# Tuning a minibinder against a Pseudomonas histidine kinase

The target is a histidine kinase from Pseudomonas, or possibly one domain of it. Its site is a hydrophobic helix face, flanked by acidic residues and bordered by a loop carrying a lysine and a tyrosine.

Target sequence: MSQEIQEPVGLRVLLVEDDATLRMLTTEVIEELDHQVTAVASAEAALELLPQREHDVLFTDIGLGGMSGIELTRRALAMDPTLRIVVASGYAFEREPGMEARVGVLIKPYDLNKIRQALADVQR

The starting binder, a helical design of 66 residues: MAELLRRAVRNLKPRIAGKSRATRERKMNRFLMAVLRYVQYRRYFGGEGEDPLTPEELEVFAEALQ

Folding the sequences together gives this model.
Amino acid sequence: MSQEIQEPVGLRVLLVEDDATLRMLTTEVIEELDHQVTAVASAEAALELLPQREHDVLFTDIGLGGMSGIELTRRALAMDPTLRIVVASGYAFEREPGMEARVGVLIKPYDLNKIRQALADVQR
Amino acid sequence: MAELLRRAVRNLKPRIAGKSRATRERKMNRFLMAVLRYVQYRRYFGGEGEDPLTPEELEVFAEALQ
């Protein structure tokens, strides 16, 4: 059944954030932007879900408690050539060669509009 | 503090249901900025409550808990 709504393209976002409060709030914000969210607390949980190929965007914090968001990004890009990634960071960092087209960086502190822009940018 | 903030966030969406999009986004932004600051402070300084939320941020969360 096709929806006749003239909406922006809804993305299927896999959110990785180890803080429960921020994970909950970020989920609500991304949903407000008309995207779907699956939220997990760890890079390991994200890696278990990524082979299903049911997500358009991986949205991860760089400072995860275990495996870093940068390491998660490297593994995710190797697993899924169609995946786009947003890395949330408290500081600017140089993306590795070959990442620039598929990885966006979202510098803290960000607001809802910066999230909207980061997600729009990964759609190209 | 973490439990209090989590409860406040849980209450946010139902309290802003029915508001205009502009109002919902403005309230969500205030929450997002405050929670981001709290979580980032905790991670970099190793403990909760070392640099507590501002009175304005606390009011945002208190409003959501009513």

All structures and outcomes here come from computation, not measurement. Each round makes substitutions in the template, the best design so far, and substitution positions always refer to the binder.

Round 1. If you change R to H at position 21, L to M at 32 and R to P at 42, predicted binding drops sharply. The variant cannot be placed reliably on the target. In the template, binder L32 rests against target L25, Y110 and D111, and binder R42 pairs with target D19. Proline removes that charge and may disrupt the second helix.

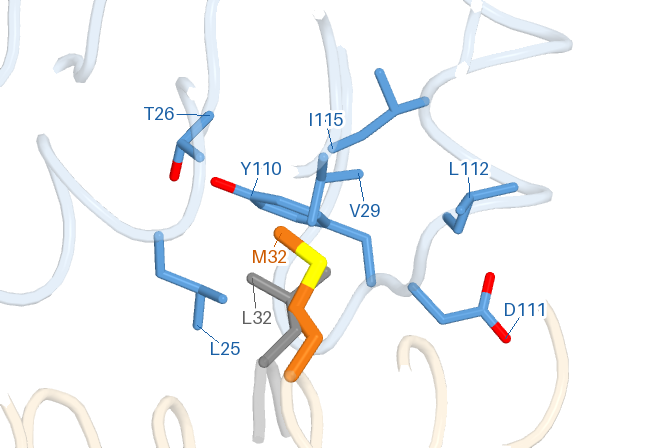
L to M at position 32, old side chain gray and new orange, with target residues including L25, Y110 and D111 in blue. In every panel, a dashed line is a polar contact in that particular model; only those that persist from model to model count as bonds in the text.

Round 2. The variant with R to F at position 6, M to L at 28 and Q to E at 40 is a better predicted binder than the template. Binder F6 lies across target A20, T21 and M24, which arginine only grazes, and binder E40 gains a salt bridge to target K108. Binder L28 keeps target V29 and E32 but leaves E28. The ring and the charge pair are both plausible contributors, and all three substitutions carry forward.

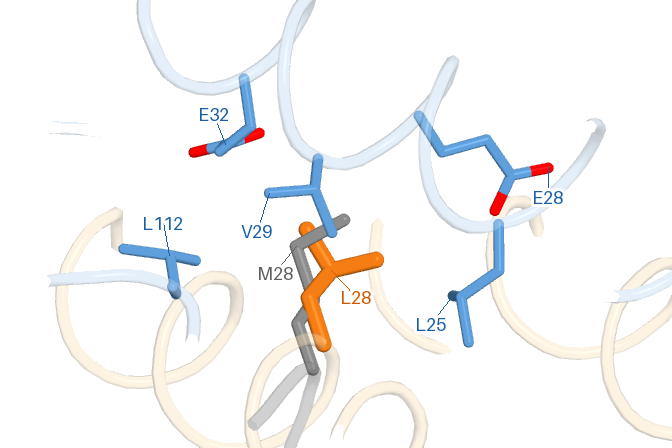
M to L at position 28, near target E28, V29 and E32.

Round 3. With R to N at position 24, F to I at 31 and V to R at 35, the design is modelled to bind far less tightly. Binder N24 loses the salt bridge to target E32, while binder I31 still meets target L25. Binder R35 reaches target D19 but lies over T21, L22 and L25, a largely nonpolar patch that probably suits valine better.

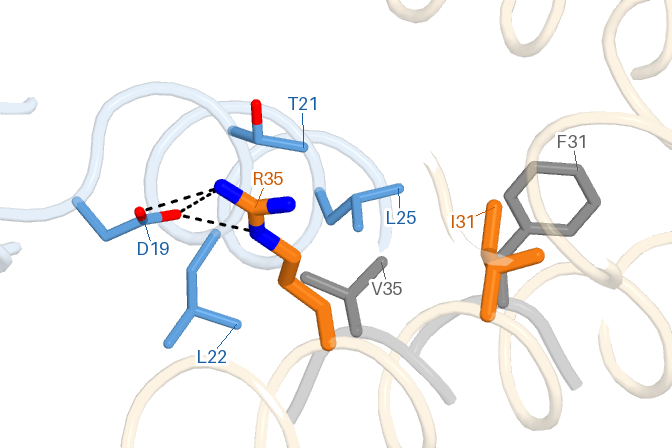
V to R at position 35 and F to I at 31, near target D19, L22 and L25.

Round 4. The prediction is that R to F at position 10, L to I at 28 and L to V at 32 greatly weaken binding. Position 10 keeps target M24, position 28 trades target V29 for L112, and position 32 trades target D111 for L25. These modest shifts don't explain so large a loss.

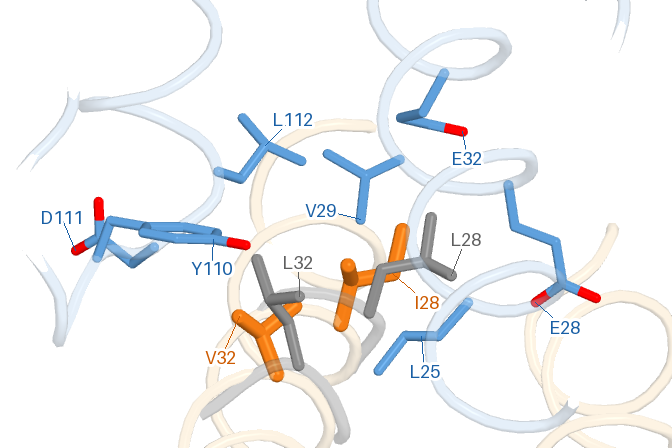
L to V at position 32 and L to I at 28, near target L25, V29 and L112.

Round 5. If we introduce N to W at position 29, L to K at 32 and R to Y at 43, we can expect much looser binding. No dependable bound structure emerges. In the template, binder N29 hydrogen-bonds to the backbone of target L112, and binder R43 pairs with target E17, D18 and D61. Tyrosine cannot replace those salt bridges, and lysine brings charge to a previously hydrophobic position.

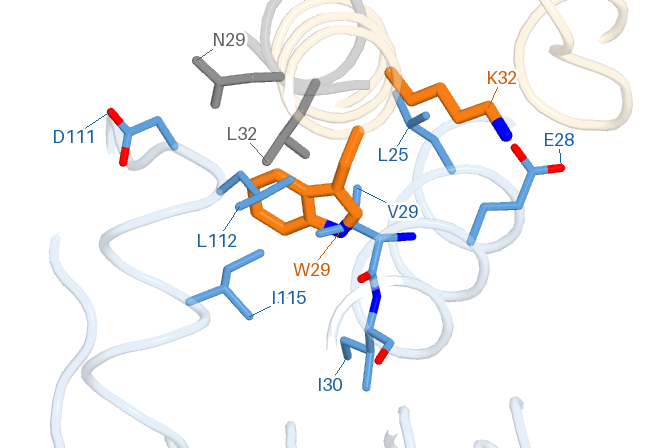
L to K at position 32 and N to W at 29, overlaid on the template's pose near target L25, D111 and L112.

Round 6. Change F to I at position 31, M to K at 33 and V to N at 35, and computed binding goes down. Positions 31 and 33 keep their target partners, L25 and D111. Binder N35 retains target L25 but loses T21 and L22, again suggesting that this patch prefers a nonpolar side chain.

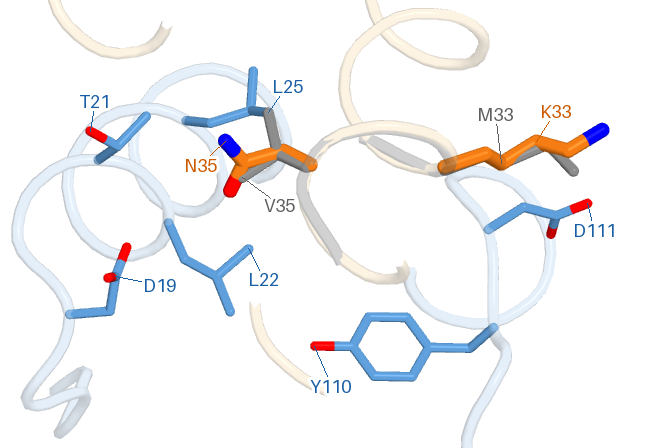
V to N at position 35 and M to K at 33, near target L22, L25 and D111.

Round 7. The variant with F to N at position 6, N to T at 29 and L to N at 36 is a far worse predicted binder. Binder N6 only skims target A20, T21 and M24, and binder N36 gives up close contact with the target's K108 to Y110 loop. Binder T29 loses the hydrogen bond to target L112, so three separate contacts weaken together.

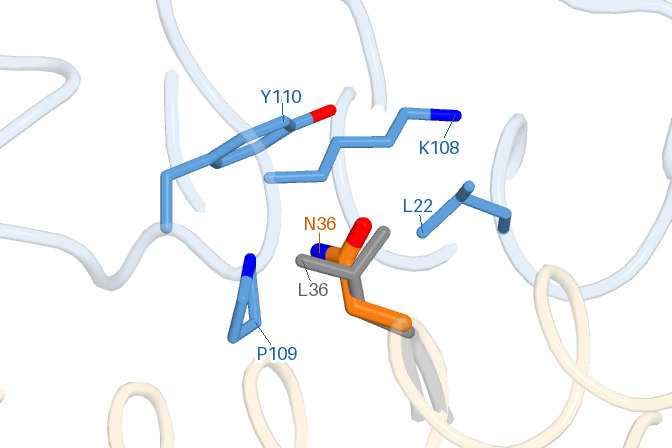
L to N at position 36, near target L22, K108, P109 and Y110.

Round 8. With R to E at position 30, A to I at 34 and E to D at 40, the design is modelled to bind more tightly, and it becomes the template. Binder D40 keeps the salt bridge to target K108, while positions 30 and 34 have no consistent target contact before or after. Binder L32 and L36 regain target L25 and L22, respectively, so the benefit may be indirect.

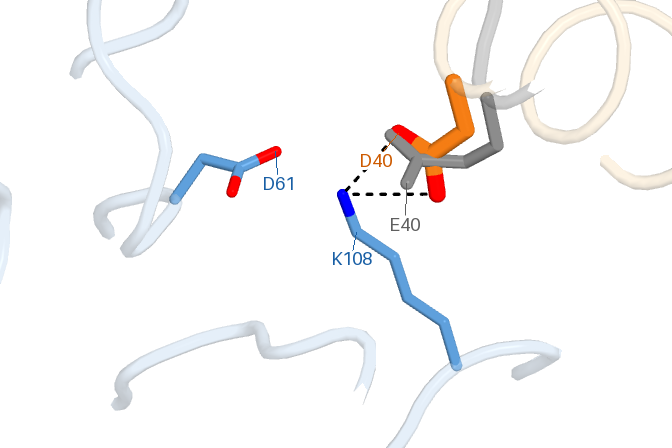
E to D at position 40, near target D61 and K108.

Round 9. Together, V to A at position 9, L to M at 28 and R to E at 42 are expected to weaken binding greatly. Binder A9 keeps target L25 but no longer reaches T21 or M24. Binder E42 loses the salt bridge to target D19 and may repel it. Binder M28 simply recovers its starting contacts, making it a less likely cause.

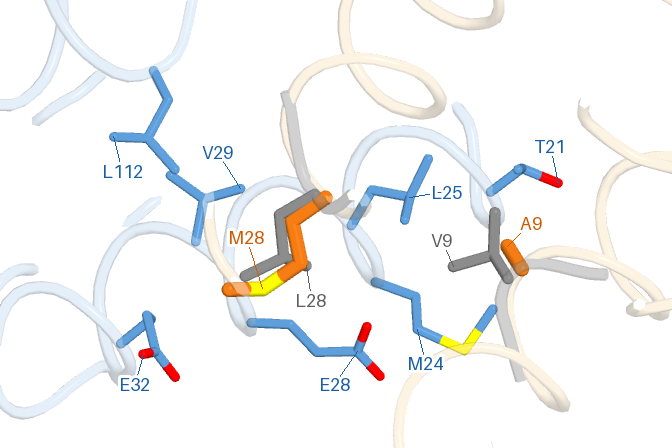
L to M at position 28 and V to A at 9, near target T21, M24, L25 and V29.

Round 10. If we introduce V to G at position 9, L to I at 32 and L to S at 36, we see looser predicted binding. Binder I32 adds target T26, V29 and Y110, and binder S36 leaves target K108 but hydrogen-bonds to the backbone of target Y110. Glycine, however, gives up valine's packing and may destabilize the first helix, perhaps outweighing those additions.

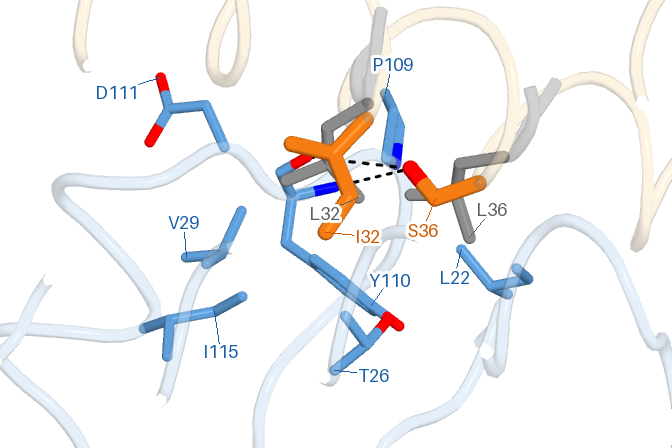
L to I at position 32 and L to S at 36, near target L22, V29 and Y110.

Round 11. If you change E to D at position 25, L to Y at 36 and R to K at 43, predicted binding falls. Binder D25 still pairs with target R116, and binder K43 with the target's acidic cluster. Binder Y36 loses target L22 and Y110 while picking up P109, which points tentatively to a poorer fit at the loop.

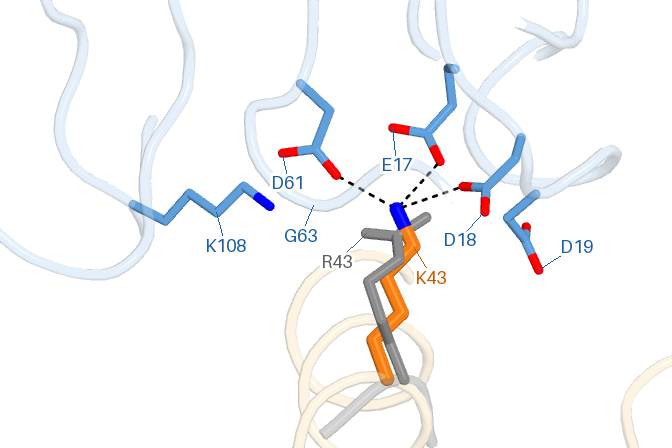
R to K at position 43, near target E17, D18 and D61.

Round 12. The variant with F to E at position 6, M to Y at 33 and D to E at 40 is computed to be a worse binder. Position 33 moves from target D111 to P109, and position 40 keeps its salt bridge. Binder E6 holds only target M24, losing A20 and T21, a surface that probably favors a ring over a charge.

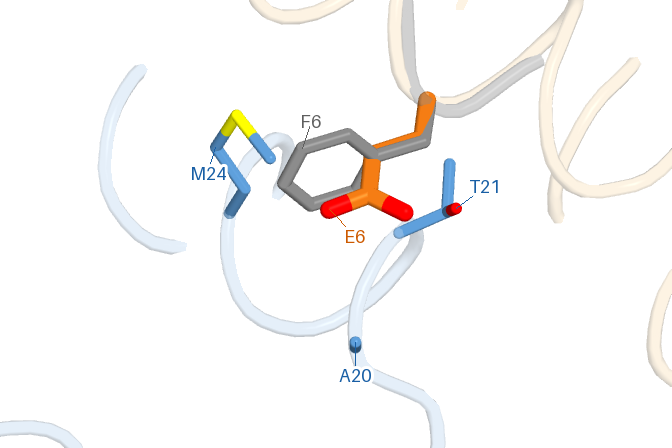
F to E at position 6, near target A20, T21 and M24.

Round 13. With R to K at position 37, D to E at 40 and A to Y at 64, the design is predicted to bind more tightly, and it becomes the template. Positions 37 and 64 make no lasting target contact in either form, and binder E40 pairs with target K108 just as aspartate does. The contacts leave this gain unexplained.

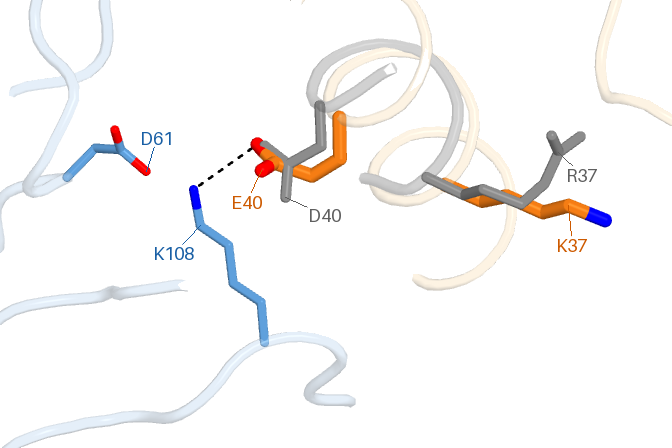
D to E at position 40 and R to K at 37, with target D61 and K108.

Round 14. The prediction is that V to Y at position 9, R to H at 24 and R to Y at 43 weaken binding severely. The bulkier binder Y9 exchanges target T21 for E28, and binder H24 offers target E32 a hydrogen bond in place of a salt bridge. Binder Y43 touches only target G63, leaving the acidic cluster without its partner, probably at considerable cost.

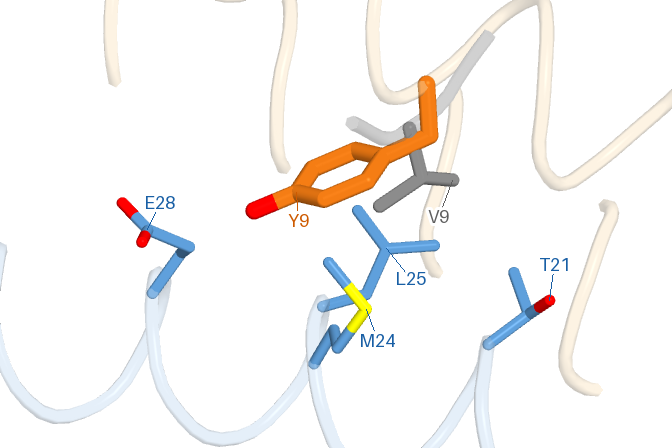
V to Y at position 9, near target T21, M24, L25 and E28.

Round 15. If we introduce L to S at position 5, E to K at 25 and L to F at 36, we can expect far looser binding. Position 5 stays peripheral, and binder F36 adds target L22 and K108 to leucine's contacts. Binder K25 loses the salt bridge to target R116, so the charge reversal is a reasonable suspect.

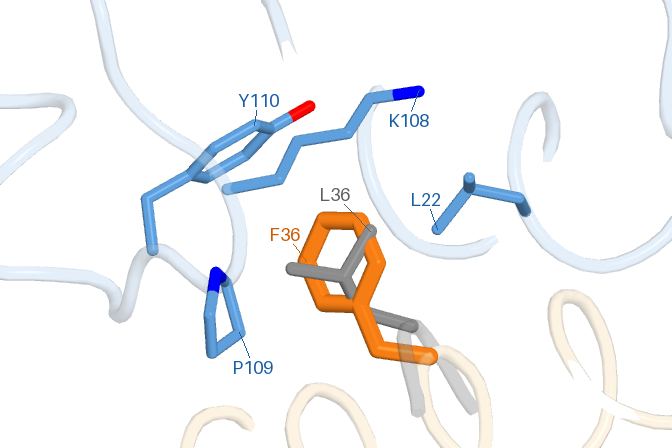
L to F at position 36, near target L22, K108, P109 and Y110.

Round 16. Change L to F at position 12, F to I at 31 and E to L at 40, and modelled binding declines. Position 12 hardly meets the target either way, and binder I31 keeps target L25. Binder L40 still touches target K108 but cannot pair with its charge, suggesting that the acid matters.

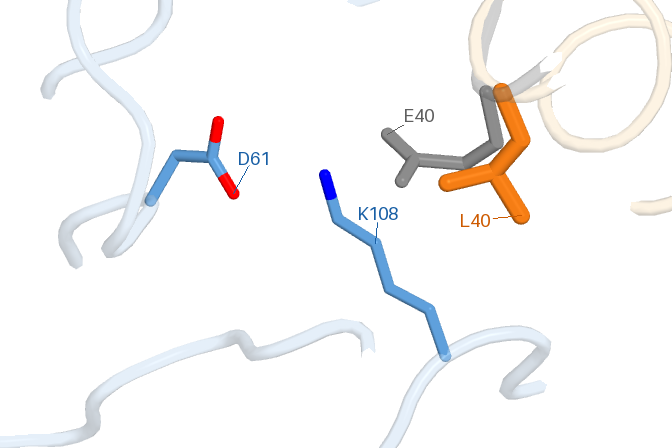
E to L at position 40, near target D61 and K108.

Round 17. The variant with A to I at position 2, L to Y at 32 and L to V at 36 is a worse predicted binder. Position 2 remains marginal. Binder Y32 spreads onto target L22, T26, V29 and I115 and hydrogen-bonds to target Y110, but binder V36 trades target P109 and Y110 for L22. Binder V35 also loses target T21, so the large ring may displace its neighbors.

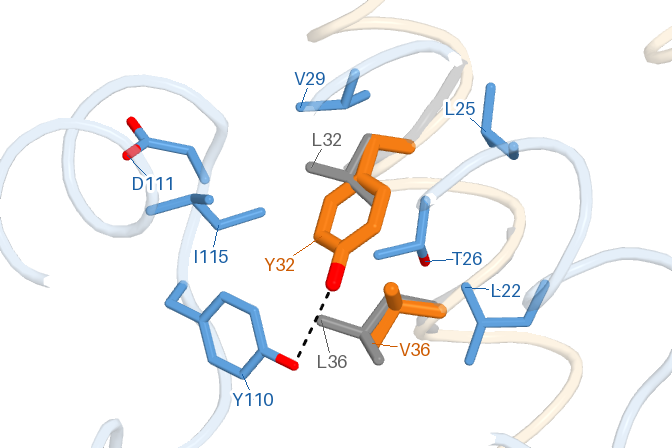
L to Y at position 32 and L to V at 36, near target L22, V29 and Y110.

Round 18. With A to N at position 2, R to N at 21 and R to G at 24, the design is computed to bind less tightly. Position 2 still only brushes target T21. Replacing binder R21 and R24 removes salt bridges to target D34 and E32, respectively, and glycine may also loosen the helix.

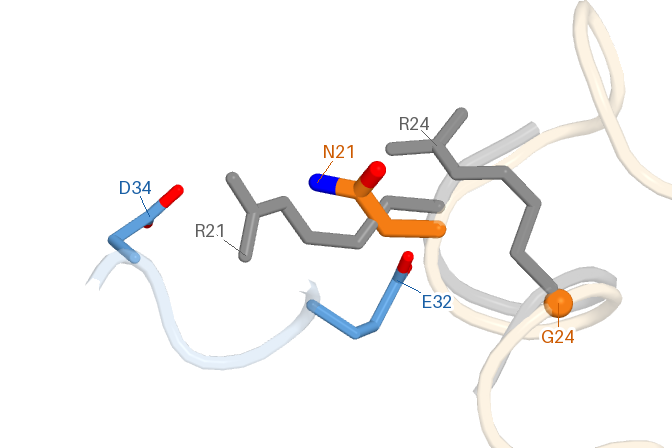
R to N at position 21 and R to G at 24, near target E32 and D34.

The best design overall comes from round 13 and combines its substitutions with those retained from rounds 2 and 8. It is predicted to bind far better than the start, with a confidently modelled interface.

Final sequence: MAELLFRAVRNLKPRIAGKSRATRERKLNEFLMIVLKYVEYRRYFGGEGEDPLTPEELEVFAEYLQ

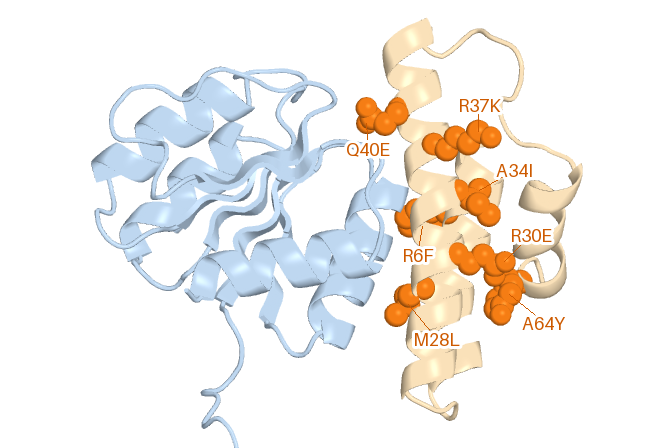
The final complex, with the target pale blue, the binder pale orange and side chains that differ from the start as orange spheres.

What does this target want? Since substitutions always come in groups, each preference is an inference. The predictions favor a hydrophobic center, with binder F6, V9, F31 and V35 covering the target helix from A20 to L25, and binder L28 against target V29. Along the target's loop they favor leucine at binder positions 32 and 36, with binder N29 hydrogen-bonding to the backbone of target L112.

Around that center, the predictions favor complementary charges: a basic residue at position 43 for target E17, D18 and D61, arginines at 21 and 24 for target D34 and E32, an acid at 25 for target R116, and either acid at 40 for target K108. They also favor keeping binder R42, although its salt bridge is absent from the final model. They disfavor polar residues in the center, lost or reversed charge pairs, proline or glycine in the contacting helices, and aromatic rings at positions 9, 32 and 36, even where a ring touches more of the target.